User: How does this starting nanobody sit on its target, a nuclear transport factor 2 family protein?

Target: MTAQATDRDAILRVAQDYVEGMLFADESRLRSAFHPQCRIIGHFRGELEWLSLDDFVGALLDAGPALAEGGTPVWDVQALDITGDAASLKVVDDYAEMRFTDYLSLLKIGGRWSIINKLYYLHD

Starting binder: DVQLVESGGGLVQPGGSLRLSCAASGFTSSISRMGWFRQAPGKEREFIGAIFWRSGSLYYAVSEKGRFTISRDNSKNTLYLQMNSLRPEDTAVYYCAAGDGSSKLRRRARYWGQGTLVTVSS

Co-folded model of the target and the binder:
Amino acid sequence: MTAQATDRDAILRVAQDYVEGMLFADESRLRSAFHPQCRIIGHFRGELEWLSLDDFVGALLDAGPALAEGGTPVWDVQALDITGDAASLKVVDDYAEMRFTDYLSLLKIGGRWSIINKLYYLHD
Amino acid sequence: DVQLVESGGGLVQPGGSLRLSCAASGFTSSISRMGWFRQAPGKEREFIGAIFWRSGSLYYAVSEKGRFTISRDNSKNTLYLQMNSLRPEDTAVYYCAAGDGSSKLRRRARYWGQGTLVTVSS
Repeated sequence: MTAQATDRDAILRVAQDYVEGMLFADESRLRSAFHPQCRIIGHFRGELEWLSLDDFVGALLDAGPALAEGGTPVWDVQALDITGDAASLKVVDDYAEMRFTDYLSLLKIGGRWSIINKLYYLHD
Repeated sequence: DVQLVESGGGLVQPGGSLRLSCAASGFTSSISRMGWFRQAPGKEREFIGAIFWRSGSLYYAVSEKGRFTISRDNSKNTLYLQMNSLRPEDTAVYYCAAGDGSSKLRRRARYWGQGTLVTVSS
């Protein structure tokens, strides 16, 4: 198993924790996937969002789970580029009858990959 | 001391619309979110939606199906709830709430209004 294959697996697990954390409103999985200083940025229904992690997590917890326990998450990896300790990951995911394209920036810090930025686009 | 006062409740026929207001006074810089909840007779209090106060970004309960719209007037420190296509099951006391940046309004919102009654009946 190469070092890059190990990093690929770790990054995909972080993405899974993000997507499932969001769908099931699971605070601990969300906080495990994101760096505490991350930002979540995009336009939501015409309004610019520029959220901290606490605001993002709080909103998801307020909104409640979008998928019942046992439900099947719908998401797909479109691209993953890894260069040393930095990575760019593109995913398409379904949340609450909405479809998003996420551009996730990740950084490996102390041997651990974390999402340091989510830039998203909400599809019509 | 933050004070929240709801108004605009009343009797409305099914299919009708109603706009609720929440006037806020005594704001502190620690208030990060304001939102709407409701409680129907015999039911638990239910989150409807909220606004991030500084940015103006909105979010709603996953169960909300687009009949309710939140807005605000910054110049009046007022939060609104526009309710359309009302149904008898929307009958409830509607509450305005505010929180100071903790993760959940529905459990530990710091400030609550006294509520305004909405009755949907023919």

Reply: It lies along an acidic target helix and neighboring strand. With sequential numbering along each chain, binder Arg33, Tyr59 and the Leu105 backbone converge on target Asp62 in that helix. Binder Phe52 covers target Leu51, Asp55 and Ala59. In the binder's framework, Phe47 and Val62 meet target Ala63, and Lys65 pairs with target Glu97. All structures and outcomes here are a model's predictions, plausible but unverified.

User: What does the CDR3 mutation p.Lys104Pro do? The lysine rests against target Leu61.

Reply: It is predicted to stabilize the complex, giving the current lead. Proline keeps that contact, binder Arg106 engages target Asp62, and binder Arg33 trades contact with target Gly58 for a salt bridge to target Asp55. Proline may stiffen the loop in a useful shape.

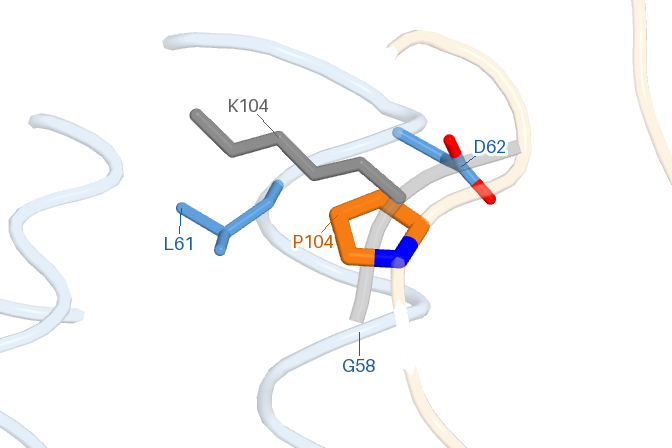
Mutation p.Lys104Pro, old side chain gray and new orange, with target Gly58, Leu61 and Asp62 in blue. Throughout, dashed lines are the polar contacts of just the one model drawn; some don't hold up in repeat predictions, and the text doesn't count them.

User: Binder Leu105 hydrogen-bonds through its backbone to target Asp62. What about p.Leu105Asn?

Reply: Predicted binding is weaker. Asparagine finds no lasting contact, and the binder shifts, separating its Lys65 from target Glu97. Leucine's side chain may help position the loop.

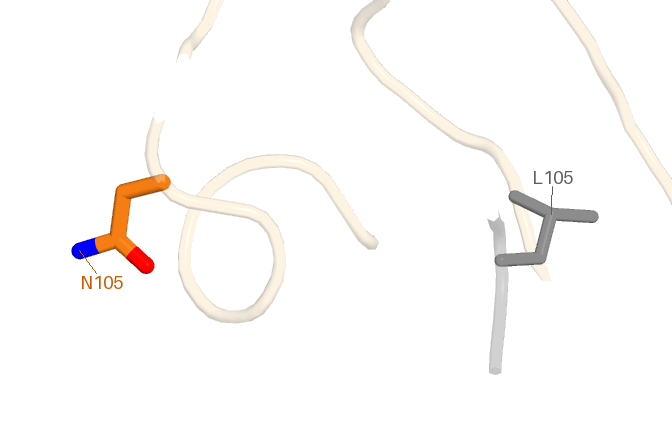
Mutation p.Leu105Asn, with the old binder overlaid on the new pose.

User: And p.Tyr59Leu in CDR2? Tyrosine touches target Ala59 and hydrogen-bonds to target Asp62.

Reply: This is predicted to destabilize the complex greatly. No reliable binding arrangement emerges, perhaps because leucine supplies neither the ring nor a hydrogen-bonding group.

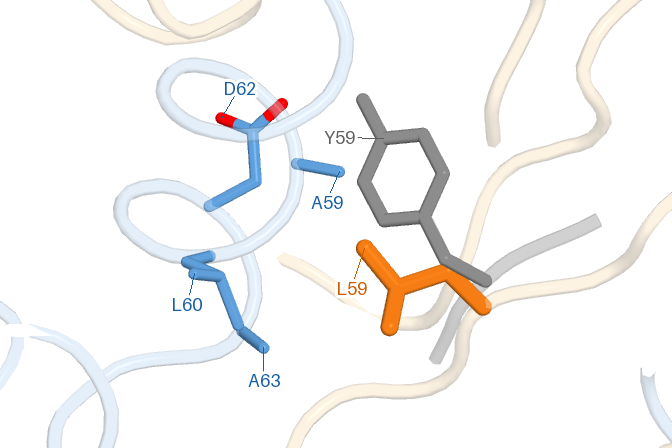
Mutation p.Tyr59Leu beside target Ala59, Asp62 and Ala63.

User: What if p.Leu105Glu replaces the leucine whose backbone bonds to target Asp62?

Reply: Predicted binding weakens. The bond disappears and the binder moves. A negative charge probably suits this acidic surface poorly.

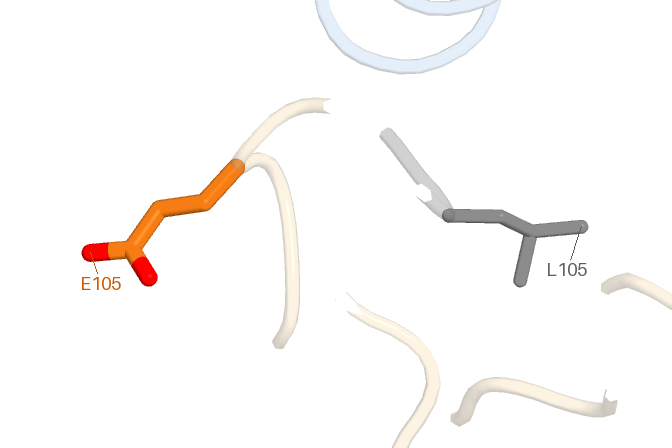
Mutation p.Leu105Glu, with the old binder superimposed on the new pose.

User: How does p.Tyr59Asn fare, where tyrosine meets target Ala59 and Asp62?

Reply: Predicted binding is about the same, so the current lead stays. Asparagine hydrogen-bonds to target Ala59's backbone and binder Ser57 to target Glu49, while binder Arg33 loses its bridge to target Asp55. The new bonds may offset the losses.

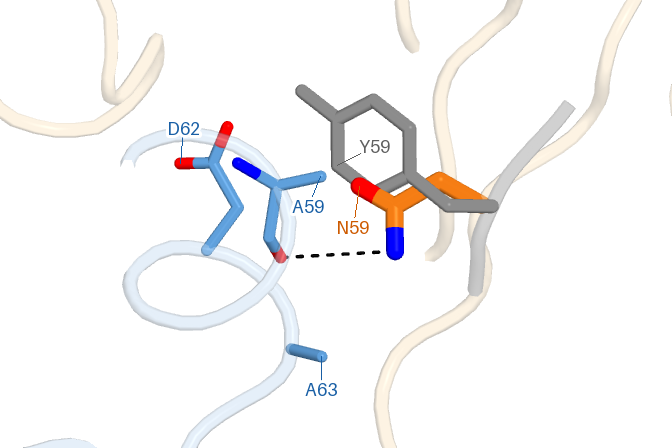
Mutation p.Tyr59Asn near target Ala59, Asp62 and Ala63.

User: Binder Phe52, in CDR2, lies across target Leu51, Asp55 and Ala59. What follows from p.Phe52Asp?

Reply: Predicted binding is far weaker, and the binder cannot be placed with confidence. Aspartate likely sacrifices hydrophobic packing while repelling target Asp55.

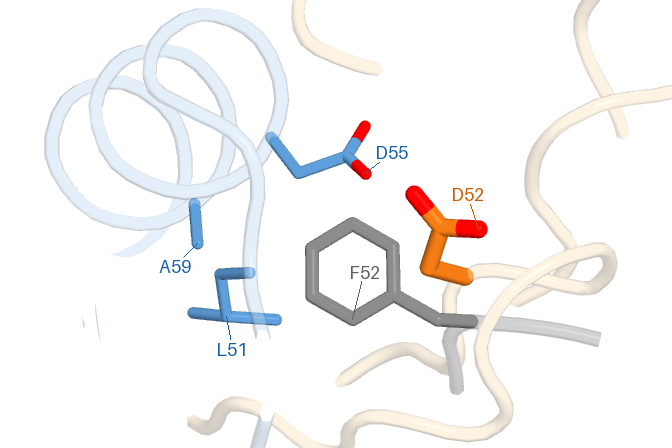
Mutation p.Phe52Asp with target Leu51, Asp55 and Ala59.

User: Binder Ser57, also in CDR2, only grazes target Leu48 and Glu49 on the strand. What about p.Ser57Lys?

Reply: Predicted stability is essentially unchanged, and serine stays. Lysine forms a salt bridge with target Glu49, but the cost of ordering and desolvating its long side chain may cancel the gain.

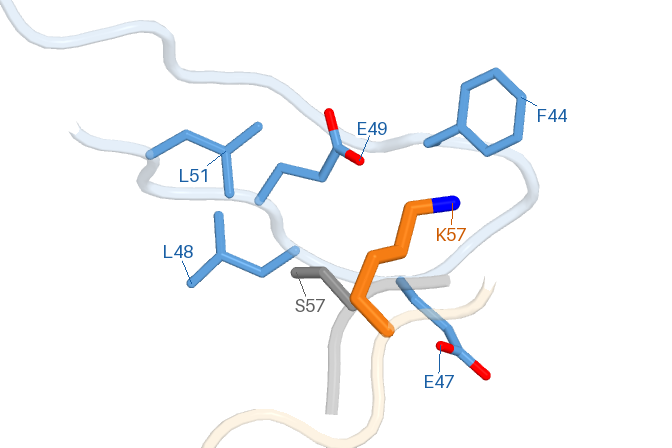
Mutation p.Ser57Lys beside target Leu48, Glu49 and Leu51.

User: And p.Phe52Tyr, on the ring covering target Leu51, Asp55 and Ala59?

Reply: The mutation is predicted to destabilize the complex. Tyrosine keeps those contacts and adds a hydrogen bond to target Asp55's backbone, so the contacts do not explain the result. Burying the hydroxyl may be costly.

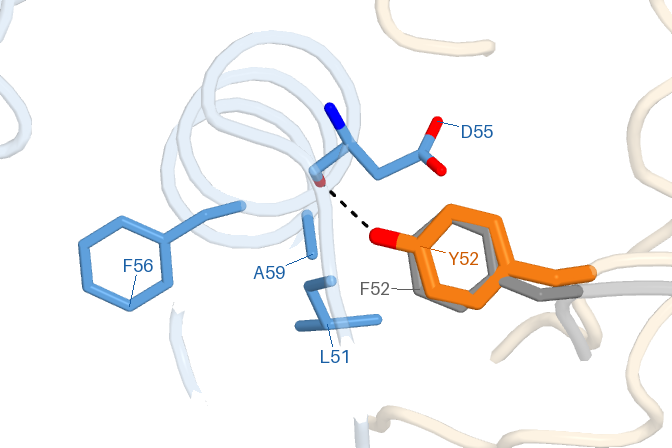
Mutation p.Phe52Tyr against target Leu51, Asp55 and Ala59.

User: Binder Arg107 in CDR3 forms a salt bridge with target Glu27. What does p.Arg107Lys do?

Reply: Predicted binding holds level, and the current lead keeps arginine. Lysine makes no persistent contact, suggesting that this bridge contributes little.

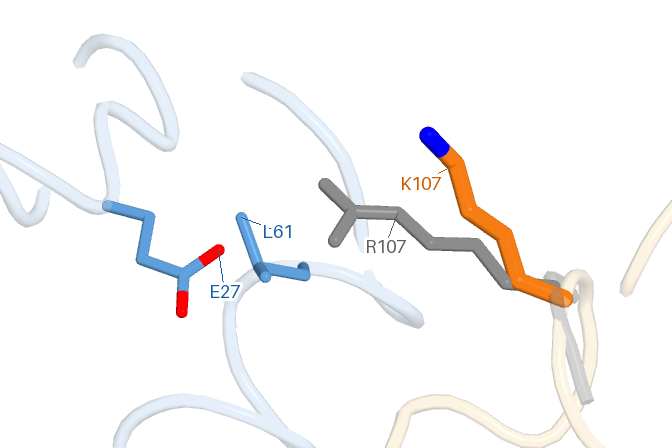
Mutation p.Arg107Lys with target Glu27 and Leu61.

User: What about p.Leu105Val, at the backbone bond to target Asp62?

Reply: Weaker binding is predicted. The bond survives, but binder Arg33 loses its bridge to target Asp55. Shorter, beta-branched valine may support the loop less well.

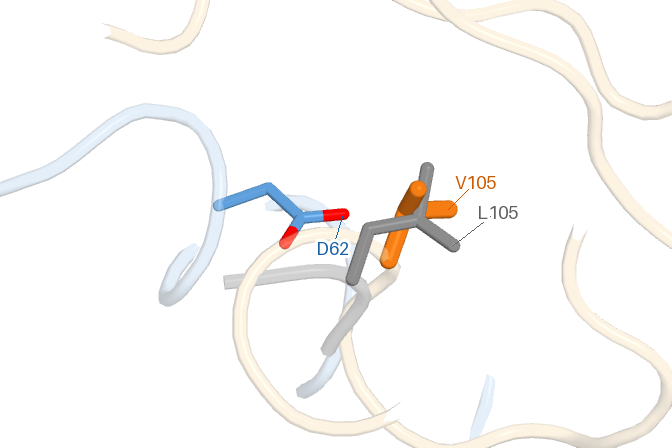
Mutation p.Leu105Val next to target Asp62.

User: How about p.Ser57Asp, where serine brushes target Leu48 and Glu49?

Reply: It is predicted to destabilize the complex. Aspartate sits near target Glu49, probably repelling it, and the binder's framework loses contacts with target Ala96 and Glu97.

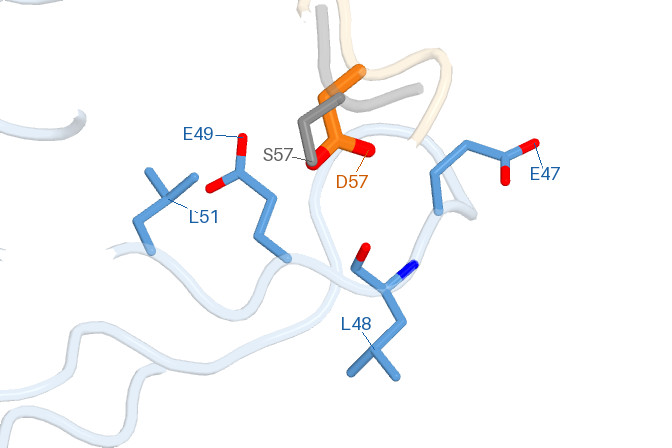
Mutation p.Ser57Asp near target Glu47, Leu48 and Glu49.

User: And the trial of p.Leu105His, replacing the leucine bonded to target Asp62?

Reply: Predicted binding is much weaker. Histidine has no stable partner, and the binder shifts, losing contacts with target Asp54, Ala96 and Glu97. The polar ring may disturb the loop's shape.

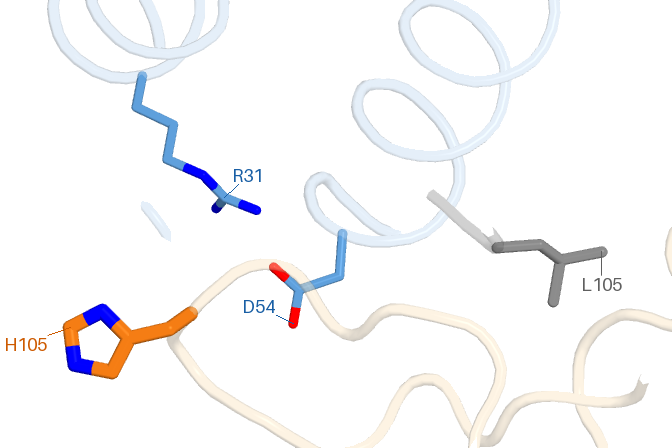
Mutation p.Leu105His near target Arg31 and Asp54, with the old binder overlaid on the new pose.

User: What does p.Ser57Asn make of serine's light contact with target Leu48 and Glu49?

Reply: Predicted binding is stronger, and this variant becomes the current lead. Asparagine hydrogen-bonds to target Leu48's backbone and rests against target Glu49. Its neutral amide apparently reaches the strand without aspartate's repulsion.

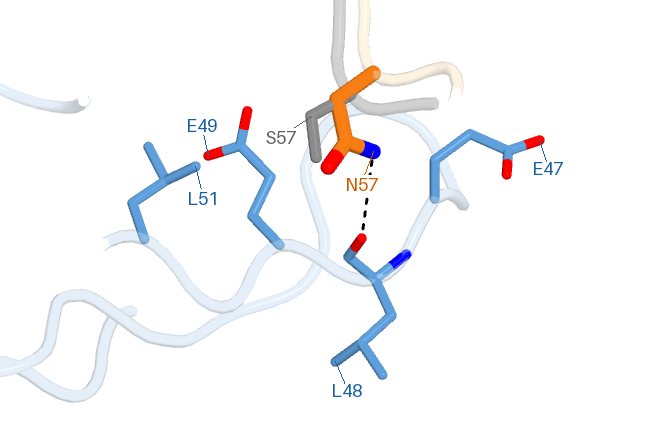
Mutation p.Ser57Asn near target Glu47, Leu48 and Glu49.

User: On this background, how does p.Leu105Asn fare at the backbone bond to target Asp62?

Reply: It is predicted to destabilize the complex severely. The new asparagine only skims target Asp54, and the binder repositions, breaking the bond between its Asn57 and target Leu48. Losing that bond too may explain the larger penalty.

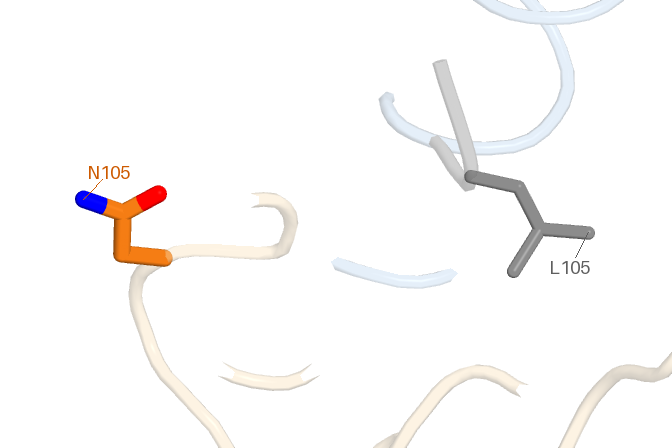
Mutation p.Leu105Asn, with the old binder aligned to the new pose.

User: Binder Tyr59 contacts target Ala59 and Asp62, hydrogen-bonding to the latter. What about p.Tyr59Phe?

Reply: Predicted binding comes out weaker. The ring keeps its contacts, but the bond goes with the hydroxyl. Since asparagine is tolerated and leucine is not, hydrogen bonding seems to matter more here than bulk.

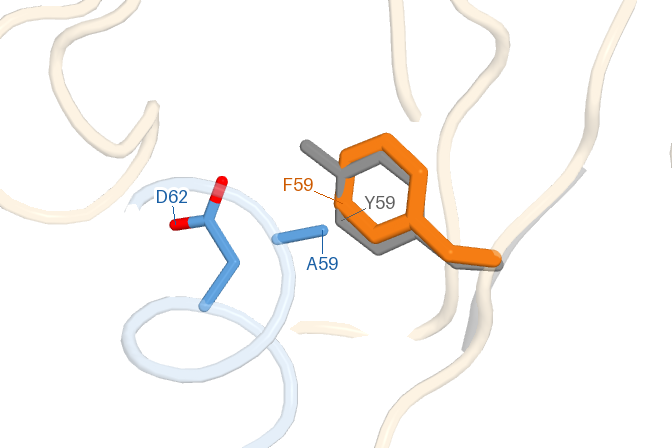
Mutation p.Tyr59Phe beside target Ala59 and Asp62.

User: Binder Arg106 in CDR3 lies against target Asp62, with hydrogen bonds involving each residue's backbone. What does p.Arg106Met do?

Reply: It is predicted to stabilize the complex and joins the current lead. Methionine retains the packing and the bond from its own backbone. Binder Phe47 gains contact with target Ala63, and binder Leu105 with target Leu61. Losses include binder Arg33's bridge to target Asp55 and binder Phe52's contact with target Ala59. Better nonpolar packing at the helix end may outweigh them.

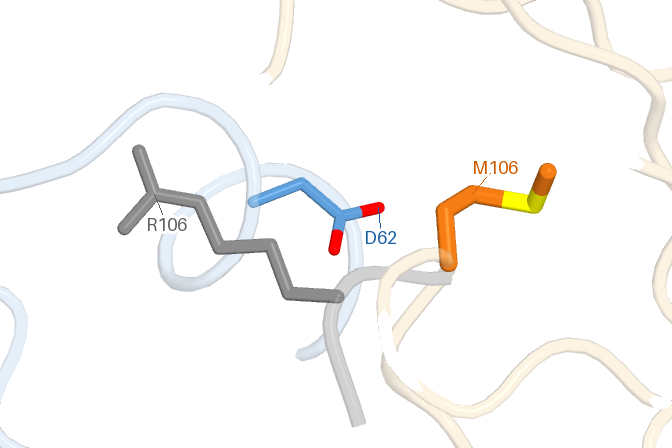
Mutation p.Arg106Met by target Asp62, with the old binder overlaid on the new pose.

User: And p.Arg33Thr in CDR1, where arginine forms a salt bridge with target Asp62?

Reply: Far weaker binding is predicted, with no dependable placement of the binder. Short, neutral threonine presumably cannot replace that charged anchor.

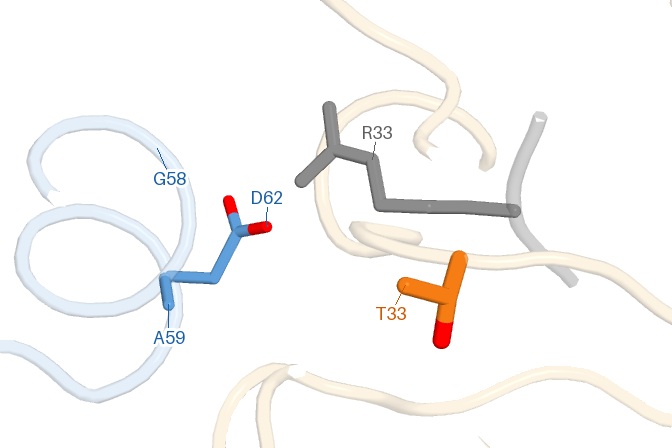
Mutation p.Arg33Thr with target Gly58, Ala59 and Asp62.

User: Which variant ranks highest overall?

Reply: The one carrying p.Ser57Asn, p.Lys104Pro and p.Arg106Met. Its predicted binding is far stronger than the start's, and its interface is modelled with confidence.

Final binder: DVQLVESGGGLVQPGGSLRLSCAASGFTSSISRMGWFRQAPGKEREFIGAIFWRSGNLYYAVSEKGRFTISRDNSKNTLYLQMNSLRPEDTAVYYCAAGDGSSPLMRRARYWGQGTLVTVSS

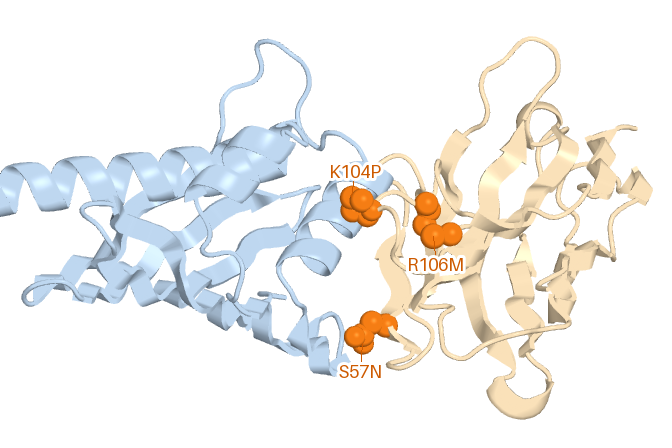
The final complex, target pale blue and binder pale orange, with side chains that differ from the start as orange spheres.

User: What does this target want from a binder?

Reply: The predictions favor surrounding target Asp62 with a positive charge from binder Arg33, a backbone bond from CDR3, and a hydrogen bond from binder Tyr59, for which asparagine can substitute by bonding nearby. They favor phenylalanine's nonpolar ring at binder position 52 over target Leu51, and a neutral amide at binder position 57 along the strand. In CDR3 they prefer rigid Pro104 followed by hydrophobic Leu105 and Met106. Binder Phe47 and Val62 cover the helix end, though no trial tests them.

On the binder, the predictions argue against acidic residues at 52, 57 or 105, a hydroxyl on ring 52, purely nonpolar side chains at 59, and replacing Arg33 or Leu105. An extra salt bridge or hydrogen bond alone does not ensure stronger predicted binding.